Side-chain edits in a minibinder against a cyclic nucleotide-binding protein

The target is a cyclic nucleotide-binding domain-containing protein from Paramagnetospirillum.

Target sequence: MSTVNPEAMEAMLDRLVFQAGDIIFEEGDPSETAFIIRSGAVDIVKRNPGGDVVLVRLTAPKAFGELSLIDNSPRSAAAIAAEKTELMVITAEKFKAKISGLDPFMHNWVLFLKHRILDLSSRVEE

Starting binder sequence: ETFEEFLERFADFFARAFDELLELLEEAKKEGLSPEEREVRADAFADTVYEEAREEWRRYIANNEVSPEEREQFLDFFVIMEILLSIVVRNQ

In silico complex, binder last:
């Protein structure tokens, strides 16, 4: 999946490396970053008393946690490195700074679409 | 055409693209496609949106003078729109 324009993305980049089994974040953690997988694999996991459930395994170039850029809800699942994994990191702070730097027309348009996405996300699950 | 008029057309283009993506995903569900198959279709559609948007920008700057500040504003706006579209593709 192509997630974003690489030319514009560099201003938001930090990099992290995780080893197999490392926890990237836990369910319930504060949600202020999104990630893009550069190499490796990430399991999205729901913790249950009867045993963990792997919801999906993501590989490069997929992204995860990107909803956190527009929604302050806690993480809804855990993210665990399935192997040695390199991630690019996008913080909500950097994302918000880019939005705040837009002129008012662009800023209002971004807010309009953000609201639509949050509403539509609940309906699209059906 | 002014930069503001271009931005309005660009924003309208992305709004229609969001609506089309949602229709595409709803149709894919009715066809019984798996989440993986739906994501493949959504990715392909998003790629066409990004390419059309890039082409419109190239056309605009070929026919209009654009300040460095206007260029930075547009590129930031475009990246933000791409991320918003990606959220829909990823969380279908």
């Amino acid at each position: 999946m192509s997630t974003v324009n690489p030319e514009a993305m560099e201003a938001m980049l930090d990099r992290l490396v995780f080893q197999a089994g490392d926890i990237i974040f836990e369910e319930g953690d504060p949600s202020e970053t999104a990630f893009i997988i550069r190499s490796g694999a990430v399991d999205i996991v729901k913790r249950n008393p009867g045993g963990d459930v792997v919801l999906v395994r993501l590989t490069a170039p997929k992204a995860f946690g990107e909803l956190s850029l527009i929604d302050n809800s806690p993480r809804s699942a855990a993210a665990i490195a399935a192997e040695k994994t390199e991630l690019m990191v996008i913080t909500a702070e950097k994302f918000k700074a880019k939005i705040s730097g837009l002129d008012p027309f662009m800023h209002n348009w971004v807010l309009f679409l953000k609201h639509r996405i949050l509403d539509l996300s609940s309906r699209v699950e059906e | 055409e002014t930069f503001e008029e271009f931005l309005e057309r660009f924003a309208d283009f992305f709004a229609r693209a969001f609506d089309e993506l949602l229709e595409l995903l709803e149709e894919a569900k009715k066809e019984g496609l798996s989440p993986e198959e739906r994501e493949v279709r959504a990715d392909a559609f998003a790629d066409t949106v990004y390419e059309e948007a890039r082409e419109e920008w190239r056309r605009y700057i070929a026919n209009n003078e654009v300040s460095p500040e206007e260029r930075e504003q547009f590129l930031d706006f475009f990246v933000i729109m791409e991320i918003l579209l990606s959220i829909v593709v990823r969380n279908q």

All structures and binding outcomes described here are computational predictions, not experimental measurements.

1. The first variant applies Phe18His, Glu39Gly and Arg90Tyr to the starting binder, the initial parent sequence. Phe18 rests on target Leu113 and Ile117, Arg90 hydrogen-bonds to the target Ala63 backbone, and Glu39 has no lasting contact. Predicted affinity decreases, and the edits are dropped. No reliable complex emerges; a more polar ring against hydrophobic residues, or glycine within a helix, may be responsible.

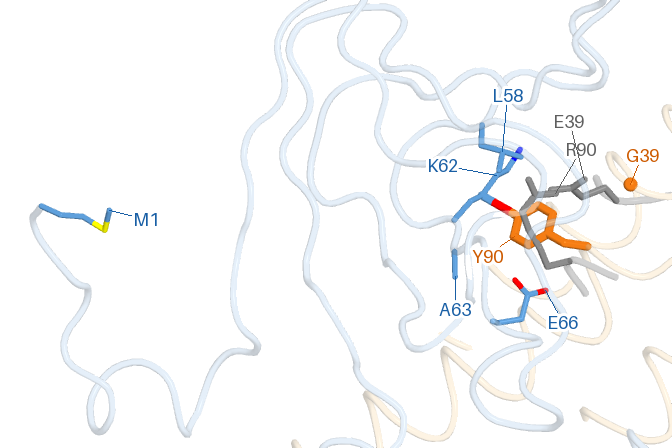
Arg90Tyr and Glu39Gly with target Leu58, Lys62, Ala63 and Glu66; old side chains are gray, new ones orange and target residues blue. Here and below, any dashes link polar atoms that lie close in one sampled model; the text goes by what most predictions agree on, which may be fewer bonds.

2. Lys29Arg alters a residue with no stable target partner, and Asn91Arg a loop residue that grazes target Glu66. Predicted affinity is essentially unchanged, so the parent sequence stands. Arg91 meets target Leu67 and hydrogen-bonds to target Ser121, while Arg29 remains unengaged. The cost of ordering a flexible side chain may offset the added contacts.

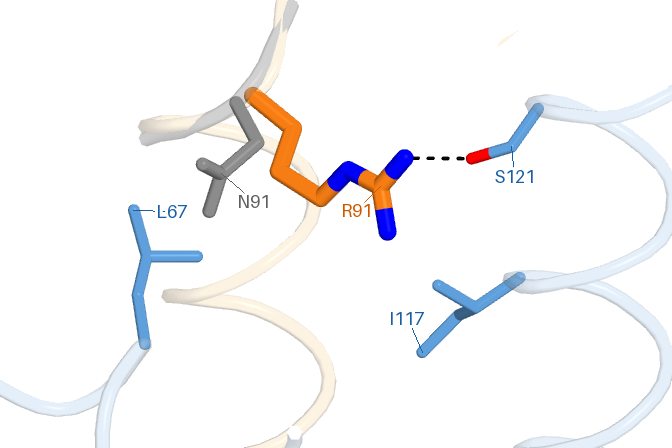
Asn91Arg beside target Leu67, Ile117 and Ser121, with the old binder superimposed on the new pose.

3. Glu8Phe and Leu84Ile replace residues lying against target Phe105 and Ile117, respectively. The pair is expected to reduce affinity and is not kept. The binder's placement becomes uncertain. Isoleucine branches closer to the backbone than leucine and may fit poorly, although the new ring at position 8 could equally be the cause.

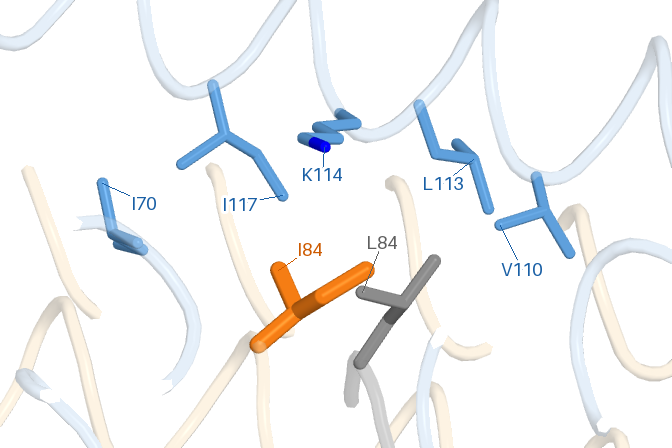
Leu84Ile among target Ile70, Val110, Leu113, Lys114 and Ile117.

4. This variant combines Leu7Lys, Asp19Gln and Glu39Ala. Leu7 touches target Met106, Asp19 forms a salt bridge with target Arg116, and Glu39 is unengaged. Little change in affinity is predicted, and the parent sequence remains. Lys7 keeps the Met106 contact and pairs with target Asp103, whereas Gln19 and Ala39 lack partners. One salt bridge may simply compensate for the other.

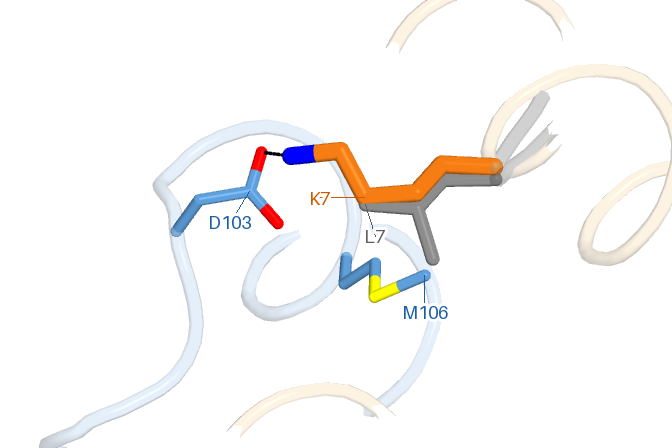
Leu7Lys near target Asp103 and Met106, with the old binder superimposed on the new pose.

5. Glu39Tyr and Arg54Gln, at positions without persistent contacts, accompany Ile80Met. Ile80, in the binder's third helix, nestles among target Phe95, Lys98, Ile99, Leu102 and Val110. Predicted affinity falls, and the variant is set aside. With no dependable structure to inspect, one plausible inference is that this pocket prefers compact isoleucine to longer, more flexible methionine.

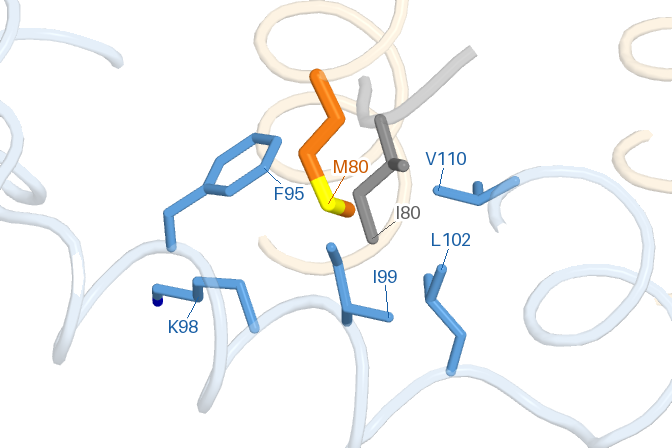
Ile80Met among target Phe95, Lys98, Ile99, Leu102 and Val110.

6. Glu4Gln, Ala15His and Val88Leu are made together. Ala15, in the first helix, sits on target Trp109, Val88 meets target Ile117, and Glu4 has no regular partner. The edits are expected to enhance affinity greatly, and this variant becomes the parent sequence. His15 retains Trp109, reaches target Phe112 and hydrogen-bonds to target Arg116, while Gln4 and Leu88 only brush the target. Histidine offers both a ring for aromatic neighbours and hydrogen-bonding nitrogens, making it a plausible contributor, though its effect is not isolated.

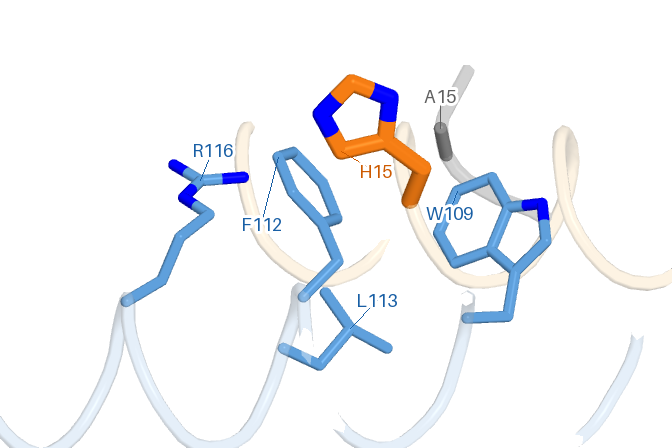
Ala15His with target Trp109, Phe112, Leu113 and Arg116.

7. Glu8Ala, Leu22Ile and Phe74Leu alter residues that contact target Phe105, Leu120 and, faintly, Met106, respectively. Predicted affinity decreases, so none is retained. Ile22 touches target Arg116 as well as Leu120, and binder Glu26 pairs with target Arg123, but Ala8 scarcely reaches Phe105 and Leu74 disengages. Thinner packing around target Phe105 and Met106 may outweigh the gains.

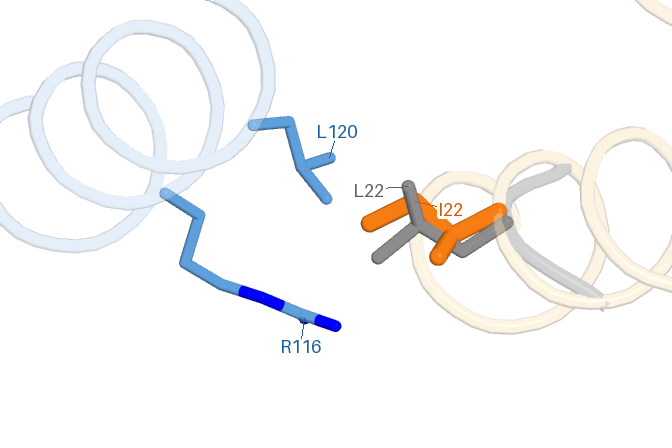
Leu22Ile beside target Arg116 and Leu120, with the old binder superimposed on the new pose.

8. Val79Trp, Leu84Tyr and Arg90Asn all lie in the third helix. Val79 has no consistent contact, Leu84 touches target Val110, Lys114 and Ile117, and Arg90 leans on target Glu66. Predicted affinity increases, giving a new parent sequence. Trp79 reaches target Met9, Met12, Ile90, Phe95 and Lys98. Tyr84 adds target Ile70, Phe95 and Leu113 and hydrogen-bonds to the Val110 backbone, while Asn90 hydrogen-bonds to target Lys62, Glu66 and the Ala63 backbone. The aromatic rings probably fill unused hydrophobic space, but the gain belongs to the edits jointly.

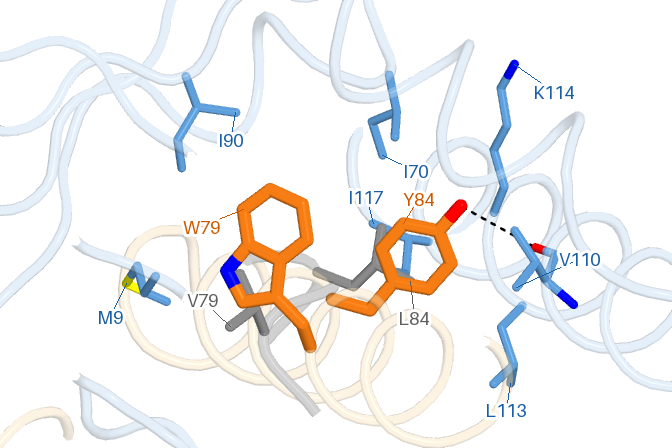
Leu84Tyr and Val79Trp with target Met9, Ile70, Ile90, Val110, Leu113, Lys114 and Ile117.

9. Glu8Val changes the residue against target Phe105, and Ile80Trp the one enclosed by target Phe95, Lys98, Ile99, Leu102 and Val110. A large loss of affinity is predicted, and both are discarded. The binder has no well-defined position. Tryptophan is probably too bulky for this pocket, and valine may also weaken the first helix.

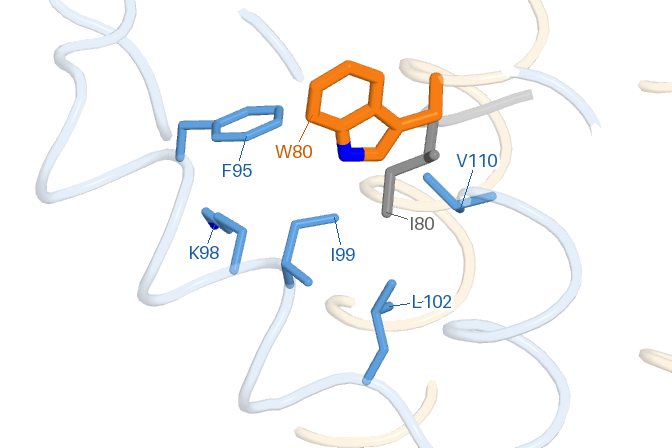
Ile80Trp with target Phe95, Lys98, Ile99, Leu102 and Val110.

10. This variant carries Gln73Tyr, Asp76Trp and Leu88Val. Gln73 hydrogen-bonds to the backbone of target Gly101 and Asp103, Asp76 forms a salt bridge with target Lys98, and Leu88 now contacts target Ile117. Predicted affinity drops sharply, leaving the parent sequence in place. Tyr73 bonds to Asp103 but loses Gly101, Val88 keeps Ile117, and Trp76 gains target Met9, Met12 and Ile90 at the expense of the salt bridge. Added hydrophobic contact seems a poor substitute for these polar interactions.

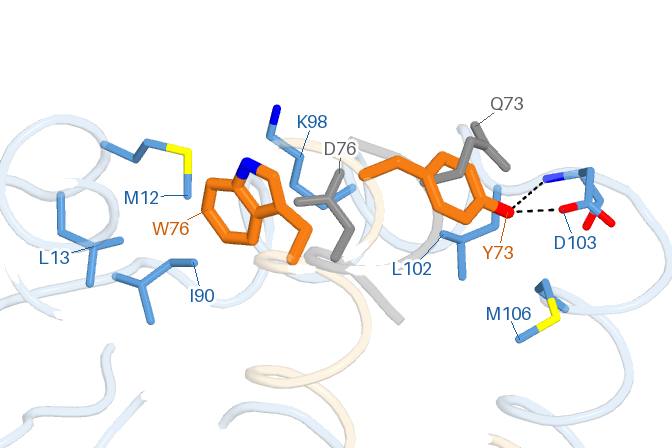
Gln73Tyr and Asp76Trp with target Met12, Ile90, Lys98, Leu102, Asp103 and Met106.

11. Gln4Leu, Phe18Ile and Asn90Lys come next. Gln4 skims target Phe105, Phe18 covers target Leu113, Arg116 and Ile117, and Asn90 bonds to target Lys62, Ala63 and Glu66. The combination is expected to reduce affinity substantially and is rejected. Leu4 remains marginal, Ile18 holds only Leu113, and Lys90 loses Lys62 but forms a salt bridge with Glu66. Removing the broad phenylalanine ring may cost more than that charge pair returns.

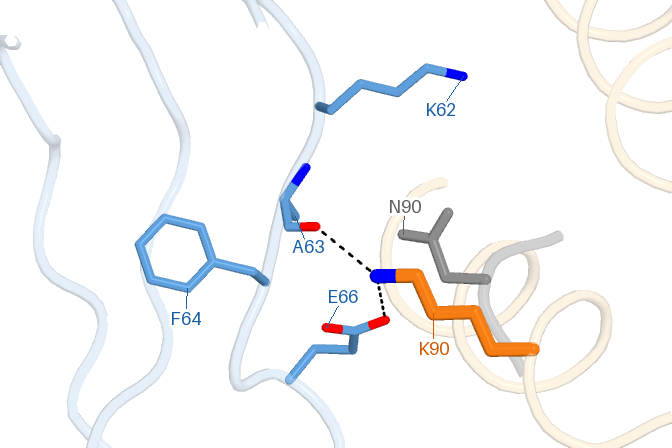
Asn90Lys beside target Lys62, Ala63, Phe64 and Glu66.

12. Asp43Arg, Arg54Pro and Ile83Asp span the second and third helices. Asp43 pairs with target Lys62, Arg54 touches target Thr3 and Val4, and Ile83 touches target Met1 and Phe95. Predicted affinity decreases greatly, and the parent sequence is kept. No credible binding mode remains. Each edit has a possible penalty: repulsion from Lys62, a helix disrupted by proline, or a charge pressed against hydrophobic surface.

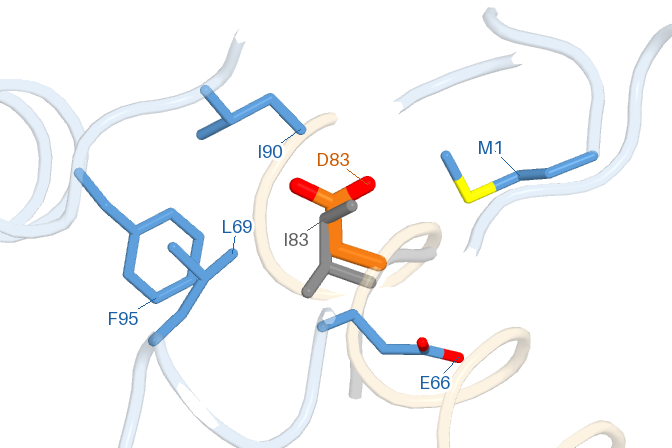
Ile83Asp near target Met1, Glu66, Leu69, Ile90 and Phe95, with the variant superimposed on the earlier design's pose.

13. Arg54Leu, Gln73Tyr and Tyr84Gln are combined. Arg54 adjoins target Thr3 and Val4, Gln73 bonds to the target loop at Gly101 and Asp103, and Tyr84 sits among target Ile70, Phe95, Val110, Leu113, Lys114 and Ile117. Expected affinity is much lower, and the variant is abandoned. The complex is too uncertain to assign contacts, but glutamine probably cannot replace an aromatic ring in such nonpolar surroundings. Gln73Tyr, shared with variant 10, is also suspect.

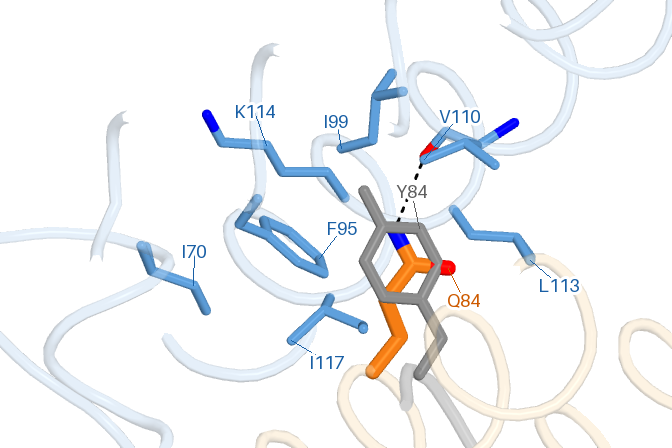
Tyr84Gln among target Ile70, Phe95, Ile99, Val110, Leu113, Lys114 and Ile117.

14. Phe78Ile, Tyr84Gly and Ile87Glu modify the third helix. Phe78 contacts target Val4, Tyr84 occupies the site just described, and Ile87 lies on target Glu66, Leu67 and Ile70. Predicted affinity falls steeply, so the edits go no further. The binder cannot be placed reliably. Glycine would be likely to leave a cavity and loosen the helix, while Glu87 would bring a like charge toward target Glu66.

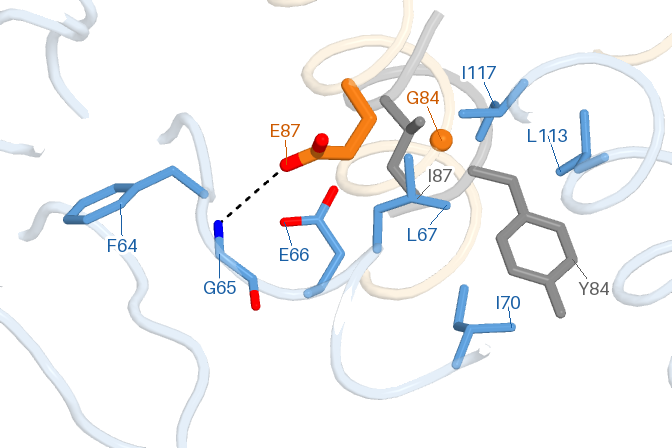
Ile87Glu and Tyr84Gly with target Glu66, Leu67, Ile70, Leu113 and Ile117.

15. Glu8Asn, Leu75Asn and Glu82Ser replace residues touching target Phe105, Val4 and Met1, respectively. These edits are expected to reduce affinity and are not adopted. Asn8 only grazes target Phe105 and Met106, Asn75 and Ser82 disengage, and binder Phe78 also loses Val4. Small polar side chains appear to give up useful packing, notably around the target's amino terminus.

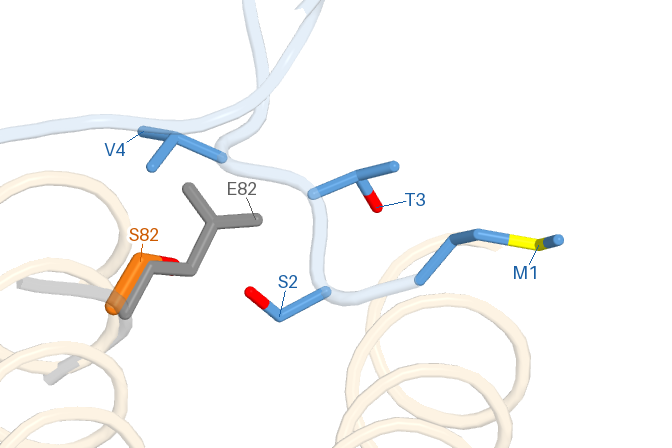
Glu82Ser near target Met1, Ser2, Thr3 and Val4.

16. Lys29Arg, still outside the interface, is paired with Asn90Arg, which restores the starting residue. Asn90 hydrogen-bonds to target Lys62, Glu66 and the Ala63 backbone. Predicted affinity increases, and the variant becomes the parent sequence. Arg90 exchanges those bonds for packing against target Leu58 and Glu66, and binder Asp47 gains a salt bridge with Lys62. Because Arg29 has no lasting contact and also appears in the neutral variant 2, Arg90 is the likelier cause. Its reach may matter more than charge alone, given the result with lysine in variant 11.

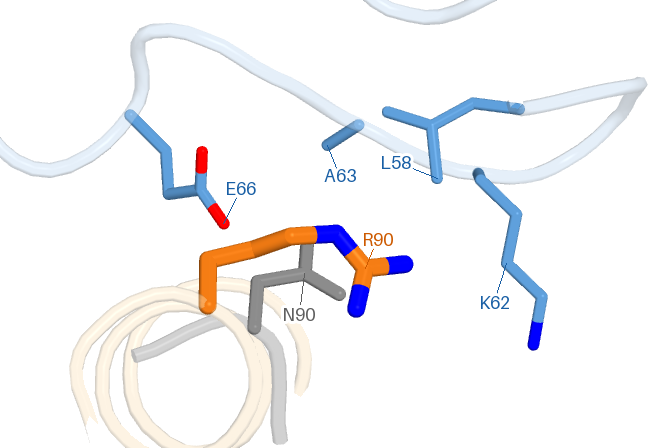
Asn90Arg with target Leu58, Lys62, Ala63 and Glu66.

17. Phe3Trp and Leu22Tyr enlarge first-helix residues, of which Phe3 currently has no stable partner and Leu22 meets target Leu120. Predicted affinity holds about level, and the parent sequence is retained. Trp3 brushes target Met106, and Tyr22 extends to target Arg123 and Val124. However, binder Glu8 and His15 lose target Phe105 and Trp109, respectively, suggesting that contact shifts along the helix without net benefit.

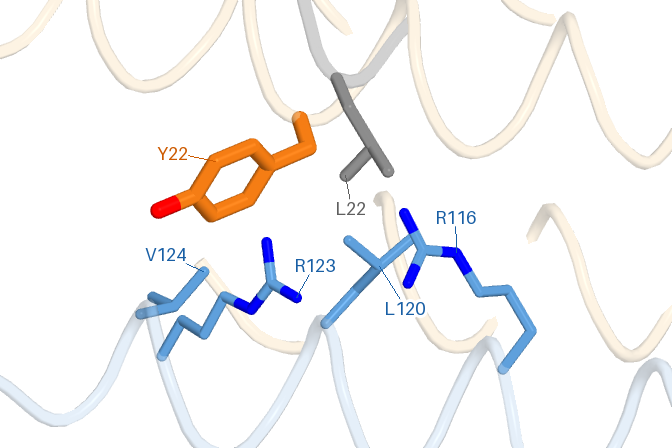
Leu22Tyr beside target Arg116, Leu120, Arg123 and Val124.

18. Leu7Ile, Ala11Ser and Ile80Trp are introduced together. Leu7 contacts target Phe105 and Met106, Ala11 faces target Trp109, and Ile80 sits among target Phe95, Lys98, Ile99 and Val110. The edits are expected to reduce affinity markedly and are discarded. No trustworthy complex results. The parallel with variant 9 points to crowding by Trp80, although neither variant tests it alone.

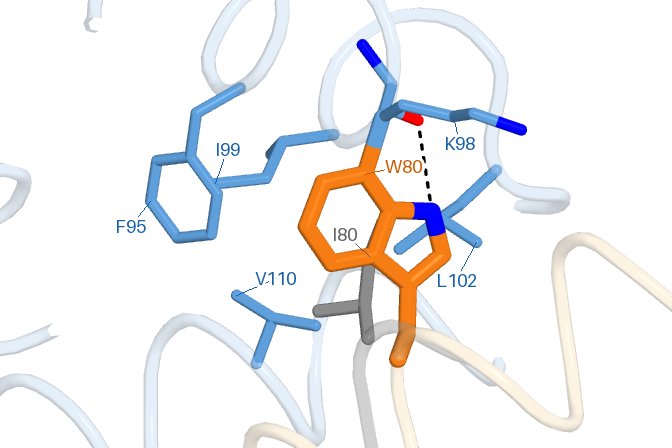
Ile80Trp among target Phe95, Lys98, Ile99, Leu102 and Val110.

The best design overall is variant 16, with a confidently modelled interface and much higher predicted affinity than the start. It carries Glu4Gln, Ala15His, Lys29Arg, Val79Trp, Leu84Tyr and Val88Leu.

Final binder sequence: ETFQEFLERFADFFHRAFDELLELLEEARKEGLSPEEREVRADAFADTVYEEAREEWRRYIANNEVSPEEREQFLDFFWIMEIYLSILVRNQ

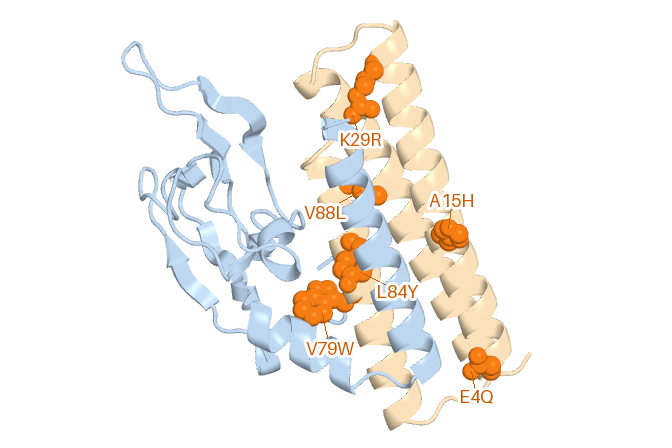
The final complex, with the target pale blue, the binder pale orange and side chains that differ from the start as orange spheres.

The predictions favor a binder whose third helix presents a closely fitted hydrophobic face: tryptophan at 79 against target Met9, Ile90 and Phe95, compact isoleucine at 80, and tyrosine at 84 between target Ile70, Val110 and Leu113, supported by binder Phe77, Ile83 and Ile87. On the first helix, they favor histidine at 15 beside target Trp109, Phe112 and Arg116, and phenylalanine at 18 over target Leu113 and Ile117. Around this core, the preferred binder residues are polar: Gln73 for the target's loop backbone, Asp76 for target Lys98, Asp43 and Asp47 for target Lys62, and Arg90 for target Leu58 and Glu66.

The predictions disfavor methionine or tryptophan at binder position 80, acidic residues at 83 or 87, proline in the second helix, and glutamine or glycine at 84. Every variant replacing Glu8, Phe18 or Gln73 also has lower predicted affinity. Because the edits come in groups, these preferences remain inferences, but together they favor placing aromatic bulk where the target has room for it while preserving the polar contacts around it.